The target is a bacterial DUF1499 domain-containing protein.

Target sequence: MVSSGSGAGVEGLGATENKLAPCPNSPNCVSTQSEAKRHAMEPLPYLQTREASKERILSILKGMRRMEIVTLTESTIHVKFRTALWKFVDDVEFLFDDRTRAVHFRSASRVGYYDFGLNRRRMKEISEKYLEAVEN

Starting nanobody, numbered sequentially along the chain: QVQLVESGGGLVQPGGSLRLSCAASGFTLKDYIVNWYRQVPGQGLEWVTSIFQNGKAFYADSVKGRFTVSRDNPKSTVSLQMNSLKPEDTGVYYCMALRLGILPTDHWGQGTQVTVSS

Backbone model:
Amino acid sequence: MVSSGSGAGVEGLGATENKLAPCPNSPNCVSTQSEAKRHAMEPLPYLQTREASKERILSILKGMRRMEIVTLTESTIHVKFRTALWKFVDDVEFLFDDRTRAVHFRSASRVGYYDFGLNRRRMKEISEKYLEAVEN
Amino acid sequence: QVQLVESGGGLVQPGGSLRLSCAASGFTLKDYIVNWYRQVPGQGLEWVTSIFQNGKAFYADSVKGRFTVSRDNPKSTVSLQMNSLKPEDTGVYYCMALRLGILPTDHWGQGTQVTVSS
């Protein structure tokens, strides 16, 4: 039986007040703001501006399958991904921090316990594509 | 002790040039992005330029073509060459070294004054 964190409201806590929601105990979450090794990932640097950085992230997301934008603000992006088996929804949230010129993110499954590394692989793919802009 | 120190500020006439330096002691800059900010009294910090570990640089529109940032990793320094200076470039210039890892680290310098005035 999977843990049923009734994930319905999870995204209301996203990037408000310059913090992303913490990861739950389950392994199906990664975050740049978690110190726990099983959840932790590295944040991304800004490009020239917050707007340029945000546009690059959006461009990458729009090229990905089964992606839907949930909310956009000046400093945040929230999207969701659906698996081919519609029962799984992953939330991906970005927080743009002007003070450090860093892009923070969190990727988490709404339900279930094991994601077999999907949240981490997705964010690794996004990060690698993003960082091509600061290579060369 | 870990320290980041700016130098090279001063008084210069419009159209003049200055070269700022940002030097690390107690750590090396090779793994850091280095950012330059400036502050006019009574205002917040304005981002000026960033230089990445591989030397790629980004500039604020207000300084493109006039400022050039460079890094010397063996010497753990970053330099900001400022040409064609204008009165609106006046301010305190800060460098900030940023390492984005699992636990991000930033180091700030103390600032150096640049005054562009007749």
């Amino acid at each position: 039986m999977v843990s049923s964190g009734s994930g319905a409201g999870v995204e209301g806590l996203g990037a408000t007040e310059n913090k992303l929601a913490p990861c739950p105990n389950s392994p199906n979450c990664v975050s740049t703001q978690s110190e726990a090794k099983r959840h932790a990932m590295e944040p991304l640097p800004y490009l020239q501006t917050r707007e340029a950085s945000k546009e690059r992230i959006l461009s990458i997301l729009k090229g990905m399958r089964r992606m839907e934008i949930v909310t956009l603000t000046e400093s945040t992006i929230h999207v969701k991904f659906r698996t081919a088996l519609w029962k799984f929804v992953d939330d991906v949230e970005f927080l743009f921090d002007d003070r450090t010129r860093a892009v923070h993110f969190r990727s988490a499954s709404r339900v279930g316990y094991y994601d077999f590394g999907l949240n981490r692989r997705r964010m690794k793919e996004i990060s690698e594509k993003y960082l091509e802009a600061v290579e060369n | 002790q870990v320290q980041l120190v700016e130098s090279g500020g001063g008084l210069v006439q419009p159209g003049g040039s200055l070269r700022l330096s940002c030097a690390a002691s107690g750590f090396t800059l090779k793994d850091y992005i280095v950012n330059w900010y400036r502050q006019v009294p009574g205002q917040g910090l304005e981002w000026v330029t960033s230089i990445f570990q591989n030397g790629k640089a980004f500039y604020a529109d207000s300084v493109k073509g006039r400022f050039t940032v460079s890094r010397d990793n063996p010497k753990s320094t970053v330099s900001l060459q400022m040409n064609s200076l204008k009165p609106e470039d006046t301010g305190v210039y800060y460098c900030m070294a940023l390492r984005l890892g699992i636990l991000p680290t930033d180091h700030w310098g103390q600032g150096t004054q640049v005054t562009v005035s007749s």

All structures and binding effects here are model predictions, and experiments might show something different.

Q: In the starting binder's CDR3, Met96 grazes target Arg99 and Thr100, while Leu103 rests against target Glu35. What does Met96→Leu/Leu103→Lys do?

A: The variant is predicted to bind far worse, so the starting design remains the baseline. The model cannot place it reliably on the target, and this trial alone cannot say which mutation is responsible.

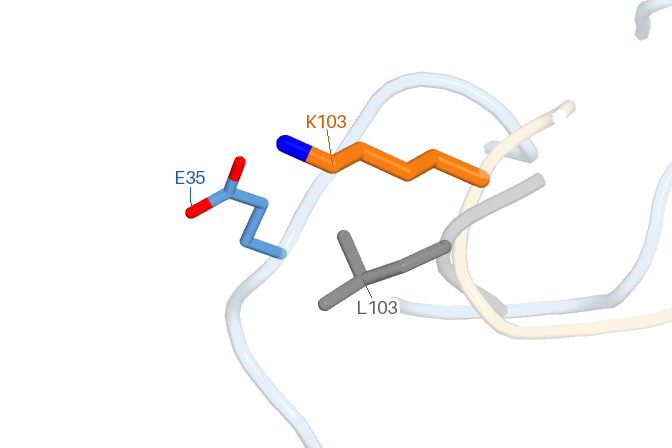
Leu103→Lys near target Glu35, overlaid on the baseline pose, with the old side chain gray, the new one orange and the target's residues blue. Each close-up shows one of several predicted models, with close polar atoms joined by dashes; only those that persist from model to model count as bonds in the text.

Q: Binder Asn54, in CDR2, hydrogen-bonds to the backbone of target Val134. How does Asn54→Arg fare?

A: It is computed to be unfavorable and is dropped. Arg54 finds no lasting partner, although binder Tyr37 gains a contact with target Arg101. Losing the short amide's hydrogen bond may be the cost in this setting.

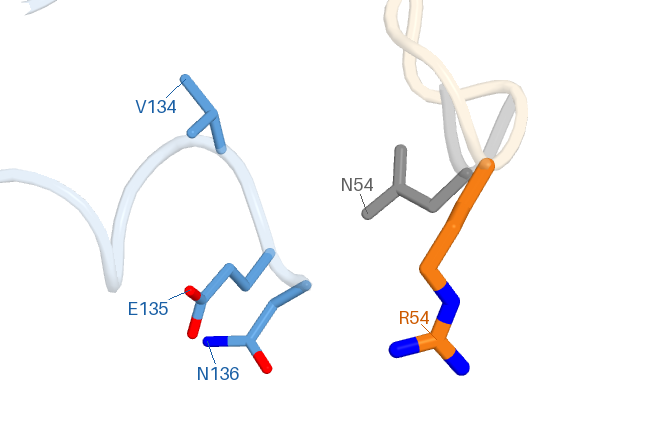
Asn54→Arg beside target Val134, Glu135 and Asn136.

Q: Binder Leu103 lies against target Glu35. What happens with Leu103→Lys alone?

A: This design is predicted to bind better and becomes the baseline. Lys103 only brushes Glu35, but a positive charge plausibly suits that acidic neighbor better than a hydrocarbon does. The result also suggests that Met96→Leu, alone or in combination, caused the first trial's loss.

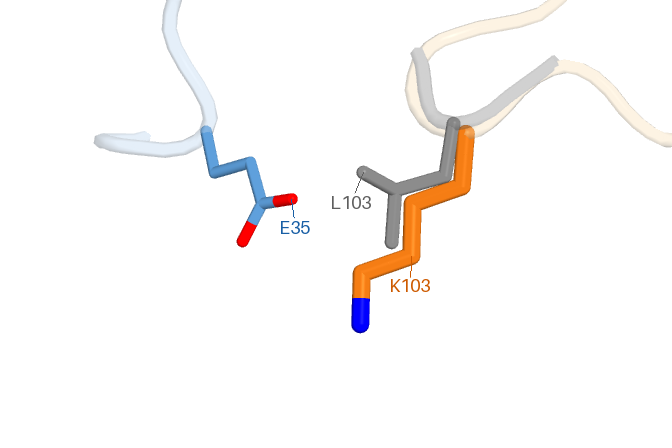
Leu103→Lys beside target Glu35.

Q: Binder Asn54 now hydrogen-bonds with target Val134 and Asn136, binder Lys56 leans on Val134, and Gly101 in CDR3 skims target Glu42 and Pro43. What comes of Asn54→Arg/Lys56→Ser/Gly101→Arg?

A: The variant is more likely to bind, by the model, and all three mutations are carried forward. Arg54 lies against target Asn136 and Ser56 against target Glu135, while binder Arg101 still only skims Glu42 and Pro43. Since Arg54 was unfavorable earlier, either its new surroundings suit it or the other mutations outweigh it. Removing the nearby positive charge of Lys56 might help, but no mutation can take the credit alone.

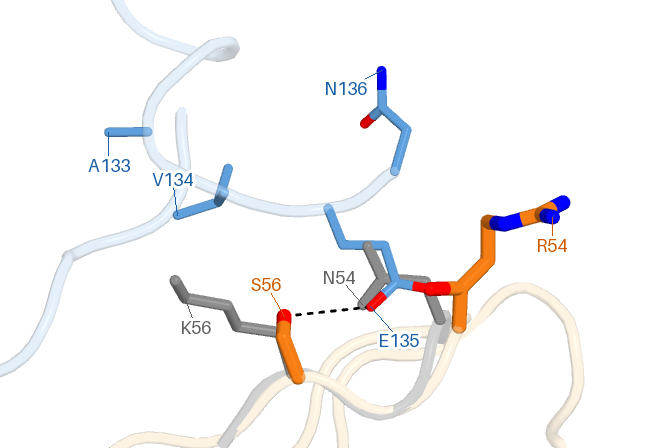
Asn54→Arg/Lys56→Ser with target Ala133, Val134, Glu135 and Asn136.

Q: In this baseline, neither Arg99 nor Asp106 of the binder's CDR3 keeps a steady hold on the target. What is the effect of Arg99→Val/Asp106→Glu?

A: The pair is computed to be strongly unfavorable and is discarded. No dependable complex emerges, and the contacts do not explain why. An effect on the loop's own shape is one possibility.

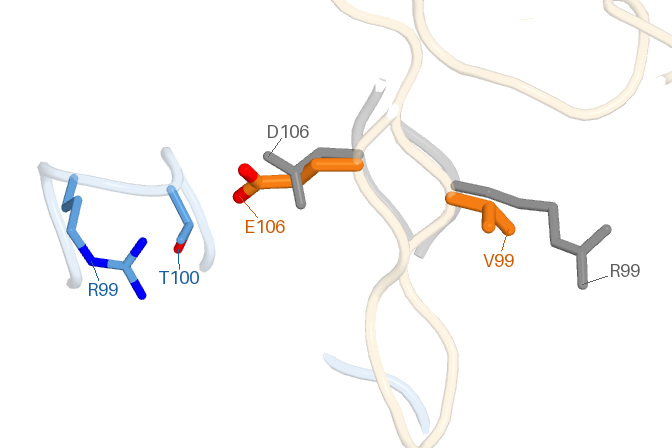
Binder Arg99→Val/Asp106→Glu with target Arg99 and Thr100.

Q: Leu100 in the binder's CDR3 nestles against target Pro43, Leu44 and Pro45. How does Leu100→Ile compare?

A: It is predicted to bind far worse, and leucine stays. The model finds no convincing placement for the variant. Isoleucine is the same size but branches nearer the backbone, so this hydrophobic stretch probably calls for a particular shape.

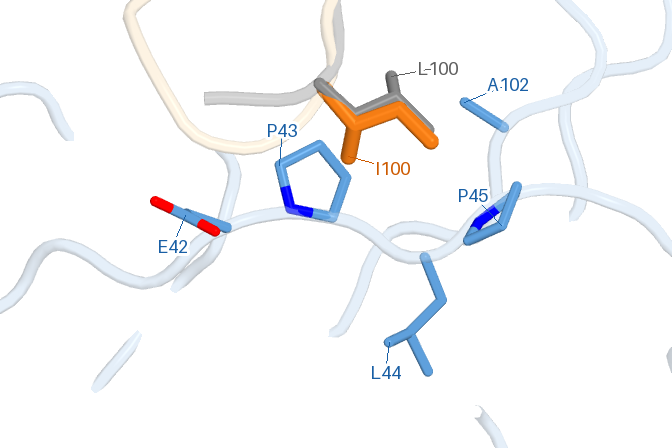
Leu100→Ile overlaid on the baseline pose, near target Pro43, Leu44 and Pro45.

Q: Binder Arg54 touches target Asn136, and binder Lys103 now sits against target Glu35. What follows from Arg54→Asn/Lys103→Leu, which restores both starting residues?

A: By the model, this variant is much less likely to bind, so the baseline holds. Asn54 only grazes target Glu135, while Leu103 still meets Glu35. Binder Asp61 loses its hydrogen bond to target Gln48, and binder Ile102 loses target Glu42. New contacts from binder Leu45 and Tyr94 to target Val10, and a salt bridge from binder Asp106 to target Arg99, do not compensate. Giving up two positive charges near acidic residues may contribute.

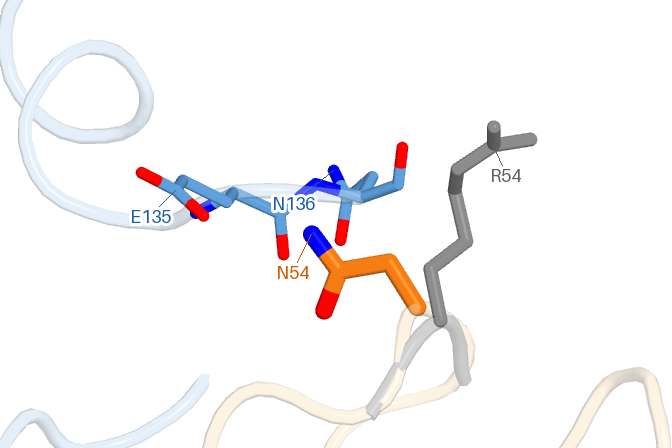
Arg54→Asn near target Glu135 and Asn136, with the baseline binder overlaid on the variant's pose.

Q: In CDR2, Ser56 contacts target Glu135, and Phe58 spans target Leu47, Gln48 and Val134. What does Ser56→Gln/Phe58→Ile do?

A: It is computed to be highly unfavorable and is not kept. Gln56 still meets Glu135, but Ile58 reaches only Leu47, and binder Ile102 loses target Glu42. Reduced packing with nothing gained in return is a likely cause, though the two mutations cannot be separated.

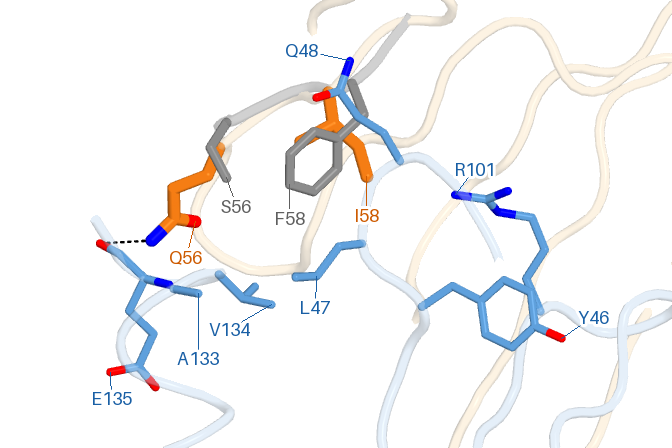
Ser56→Gln/Phe58→Ile with target Leu47, Gln48, Val134 and Glu135.

Q: Ser50 in CDR2 lightly touches target Arg101, and Ile102 in CDR3 covers target Ala40, Met41 and Glu42. How does Ser50→Tyr/Ile102→Tyr turn out?

A: The design is predicted to bind much worse, leaving the baseline unchanged. Its position on the target is uncertain. Either large ring could crowd a site that accommodated a smaller side chain.

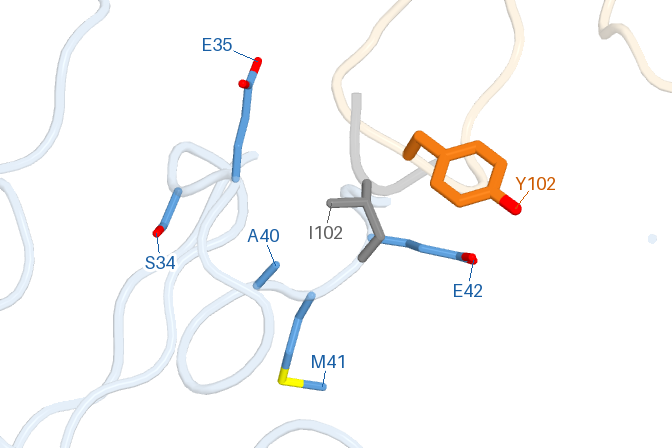
Ile102→Tyr overlaid on the baseline pose, near target Ala40, Met41 and Glu42.

Q: Binder Phe58 lies across target Leu47, Gln48 and Val134, while binder Asp106 has no stable target partner. What happens with Phe58→Leu/Asp106→Glu?

A: The pair is computed to be favorable and joins the baseline. The binder shifts, with Leu58 meeting target Glu135 and Glu106 forming a salt bridge to target Arg99. Framework Trp108 gains contacts with target Val10 and Arg99, while binder Ile33 leaves target Pro45 and binder Asp61 loses its bond to target Gln48. Glutamate's longer reach may secure the salt bridge, though neither mutation is tested alone. Its acceptance here points suspicion at Arg99→Val in the earlier pairing.

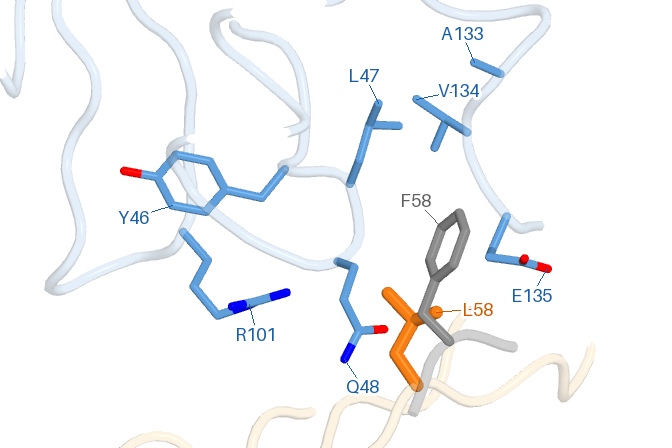
Phe58→Leu with target Leu47, Gln48, Val134 and Glu135.

Q: The ring of Phe52 in CDR2 touches target Pro45, Glu135 and Asn136. What is the result of Phe52→Asn?

A: The variant is far less likely to bind, by the model, and phenylalanine is retained. Asn52 makes no lasting contact, the binder moves, and its Ile102 comes away from target Ala40, Met41 and Glu42. The broad ring seems to brace the whole binding orientation in a way a small amide cannot.

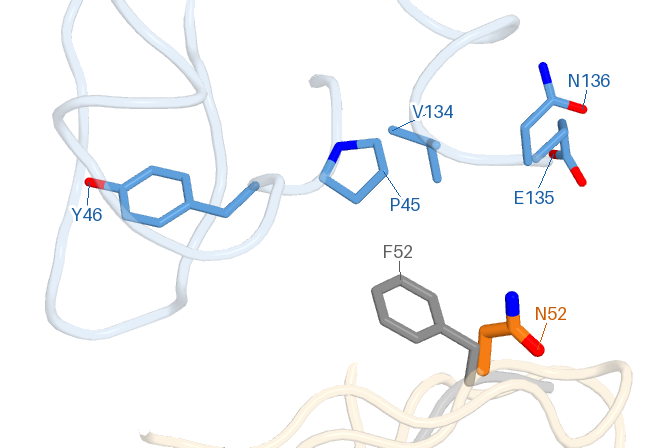
Phe52→Asn with target Pro45, Glu135 and Asn136.

Q: Leu98 in the binder's CDR3 rests on target Thr100. How does Leu98→Phe fare?

A: It is predicted to bind far worse and is set aside. With no trustworthy structure the cause is uncertain, but a rigid ring may be too bulky for the space leucine fills.

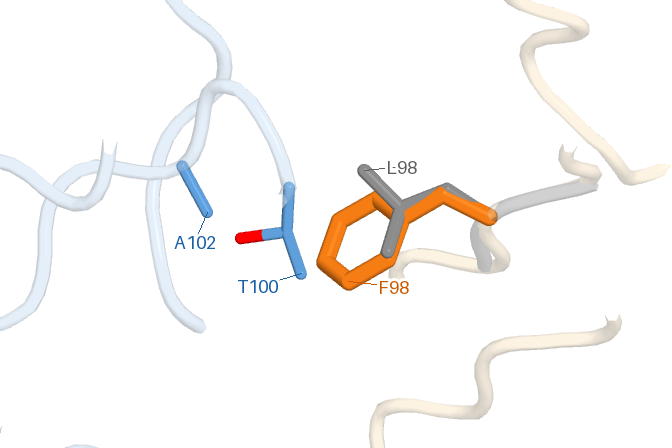
Leu98→Phe overlaid on the baseline pose, near target Thr100 and Ala102.

Q: Binder Leu58 sits against target Glu135. What does Leu58→Glu do?

A: This mutation is computed to be strongly unfavorable, so Leu58 stays. The model settles on no clear binding arrangement. A carboxylate here would probably repel Glu135 while also giving up hydrophobic packing.

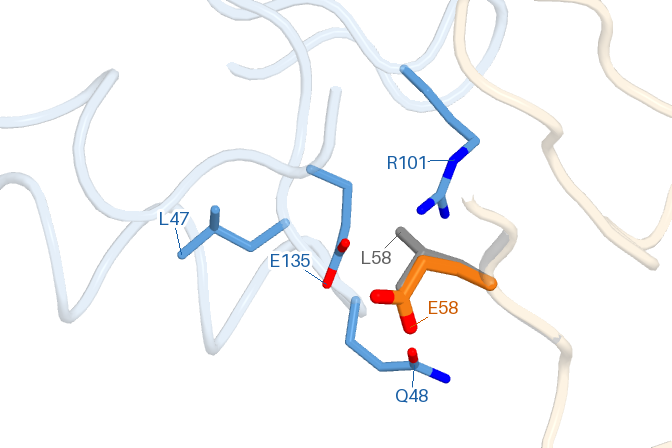
Leu58→Glu overlaid on the baseline pose, near target Leu47, Gln48, Arg101 and Glu135.

Q: Binder Arg101 makes only glancing contact with target Glu42 and Pro43. What comes of Arg101→Tyr?

A: The variant is predicted to bind about as well, and the baseline keeps arginine. Tyr101 touches the same residues just as lightly, and binder Trp108 loses target Val10. A positive charge appears dispensable at this position, despite the nearby glutamate.

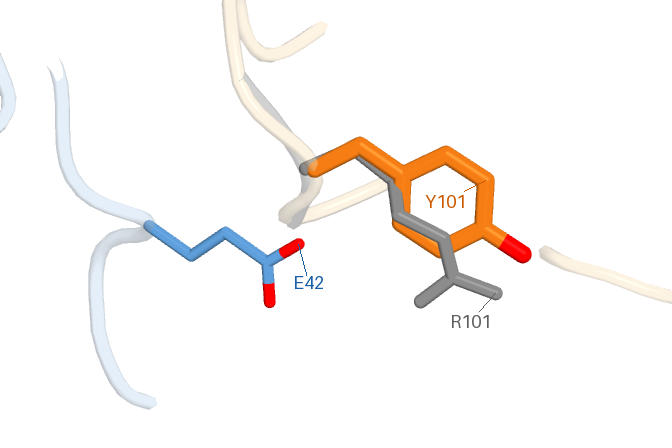
Binder Arg101→Tyr beside target Glu42.

Q: In CDR2, Ser50 brushes target Arg101, Leu58 contacts target Glu135, and the backbone of Tyr59 hydrogen-bonds to target Gln48. What is the effect of Ser50→Tyr/Leu58→Ala/Tyr59→Ser?

A: By the model, the design is much less likely to bind, and none of the mutations is kept. It cannot be positioned with confidence. Tyr50 has now appeared in two large losses, which hints at crowding, but shrinking the side chains at 58 and 59 could matter as much.

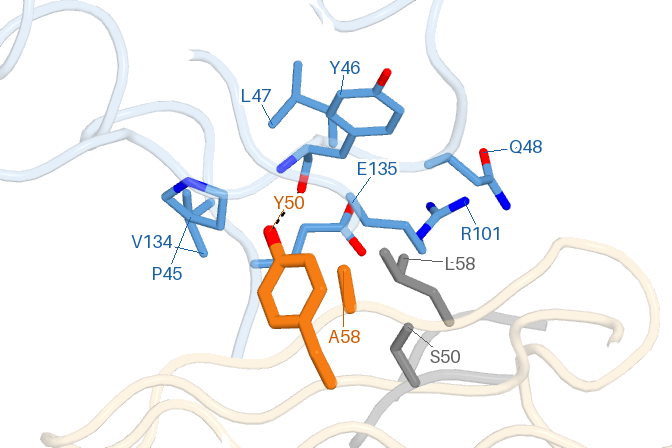
Ser50→Tyr/Leu58→Ala with target Pro45, Gln48, Arg101 and Glu135.

Q: Binder Ser56 now both touches and hydrogen-bonds to target Glu135, while binder Arg101 skims target Glu42 and Pro43. How does Ser56→Lys/Arg101→Ser compare?

A: It is predicted to bind worse, so the baseline stands. Lys56 bonds to the backbone of target Val134 instead of Glu135, Ser101 keeps the same faint contacts, and binder Trp108 loses target Val10 and Arg99. Because position 101 tolerated tyrosine, Lys56 is the likelier cause, though unproven. Placing a lysine near a glutamate does not guarantee a salt bridge.

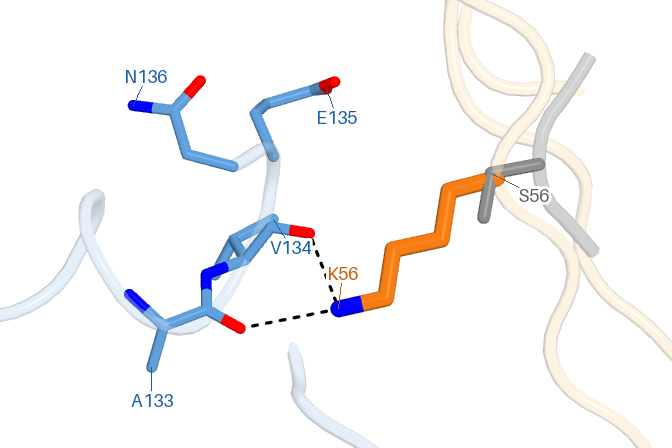
Ser56→Lys with target Ala133, Val134, Glu135 and Asn136.

Q: Binder Arg54 lies against target Asn136, their backbones hydrogen-bonded. Binder Ile102 covers target Ala40 through Glu42, and binder Glu106 pairs with target Arg99. What happens with Arg54→Asn/Ile102→Pro/Glu106→Tyr?

A: The combination is computed to be highly unfavorable and is dropped. No reliable complex is found. Tyrosine cannot keep the salt bridge, proline may distort CDR3, and asparagine offers less surface for packing, so any of the three could contribute.

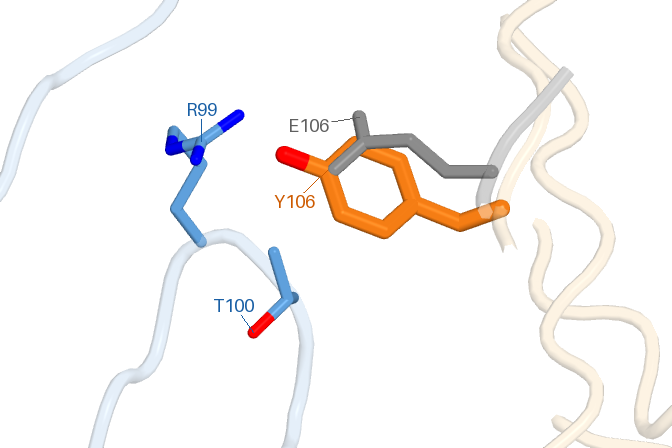
Glu106→Tyr with target Arg99 and Thr100.

The best design overall carries Asn54→Arg/Lys56→Ser/Phe58→Leu/Gly101→Arg/Leu103→Lys/Asp106→Glu. It is predicted to bind far better than the starting nanobody, and its interface is modelled with confidence.

Final sequence: QVQLVESGGGLVQPGGSLRLSCAASGFTLKDYIVNWYRQVPGQGLEWVTSIFQRGSALYADSVKGRFTVSRDNPKSTVSLQMNSLKPEDTGVYYCMALRLRIKPTEHWGQGTQVTVSS

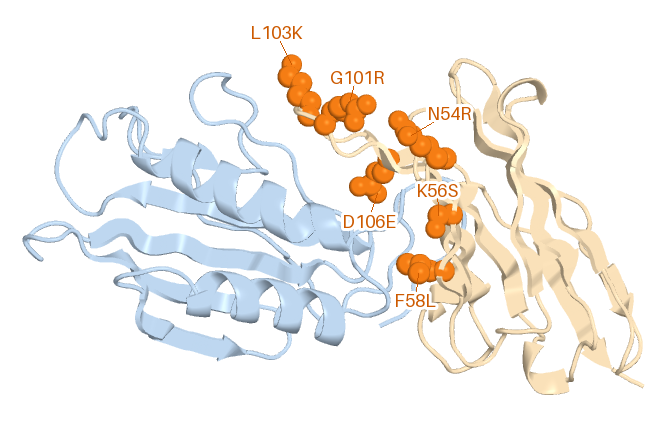
The whole final complex, with the target pale blue, the binder pale orange and the side chains that differ from the start as orange spheres.

Against this target, the predictions favor closely fitted hydrophobic side chains along the target loop from Ala40 to Pro45, supplied by binder Phe52, Leu100, Ile102 and Pro104. Binder Met96 and Leu98 add packing at target Thr100. Single mutations give the clearest support for the ring at 52 and the leucines at 98 and 100. The framework contributes too, with Trp47 on target Gln48 and Arg101, and Leu45, Tyr94 and Trp108 around target Val10.

Around this core, the predictions favor lysine at binder 103 near target Glu35. They also favor glutamate at 106 facing target Arg99, a small hydrogen-bonding serine at 56 and leucine at 58 beside target Glu135, and arginine at 54 against target Asn136, although these four gained their places only in combinations. Binder position 101 is more permissive, accepting arginine or tyrosine.

The changes to avoid, by the model, are a small polar residue at binder 52, a negative charge at 58, an aromatic ring at 98 and branching near the backbone at 100. With less certainty, the predictions also weigh against tyrosine at 50 and against replacing the binder's Met96, Arg99 or Ile102.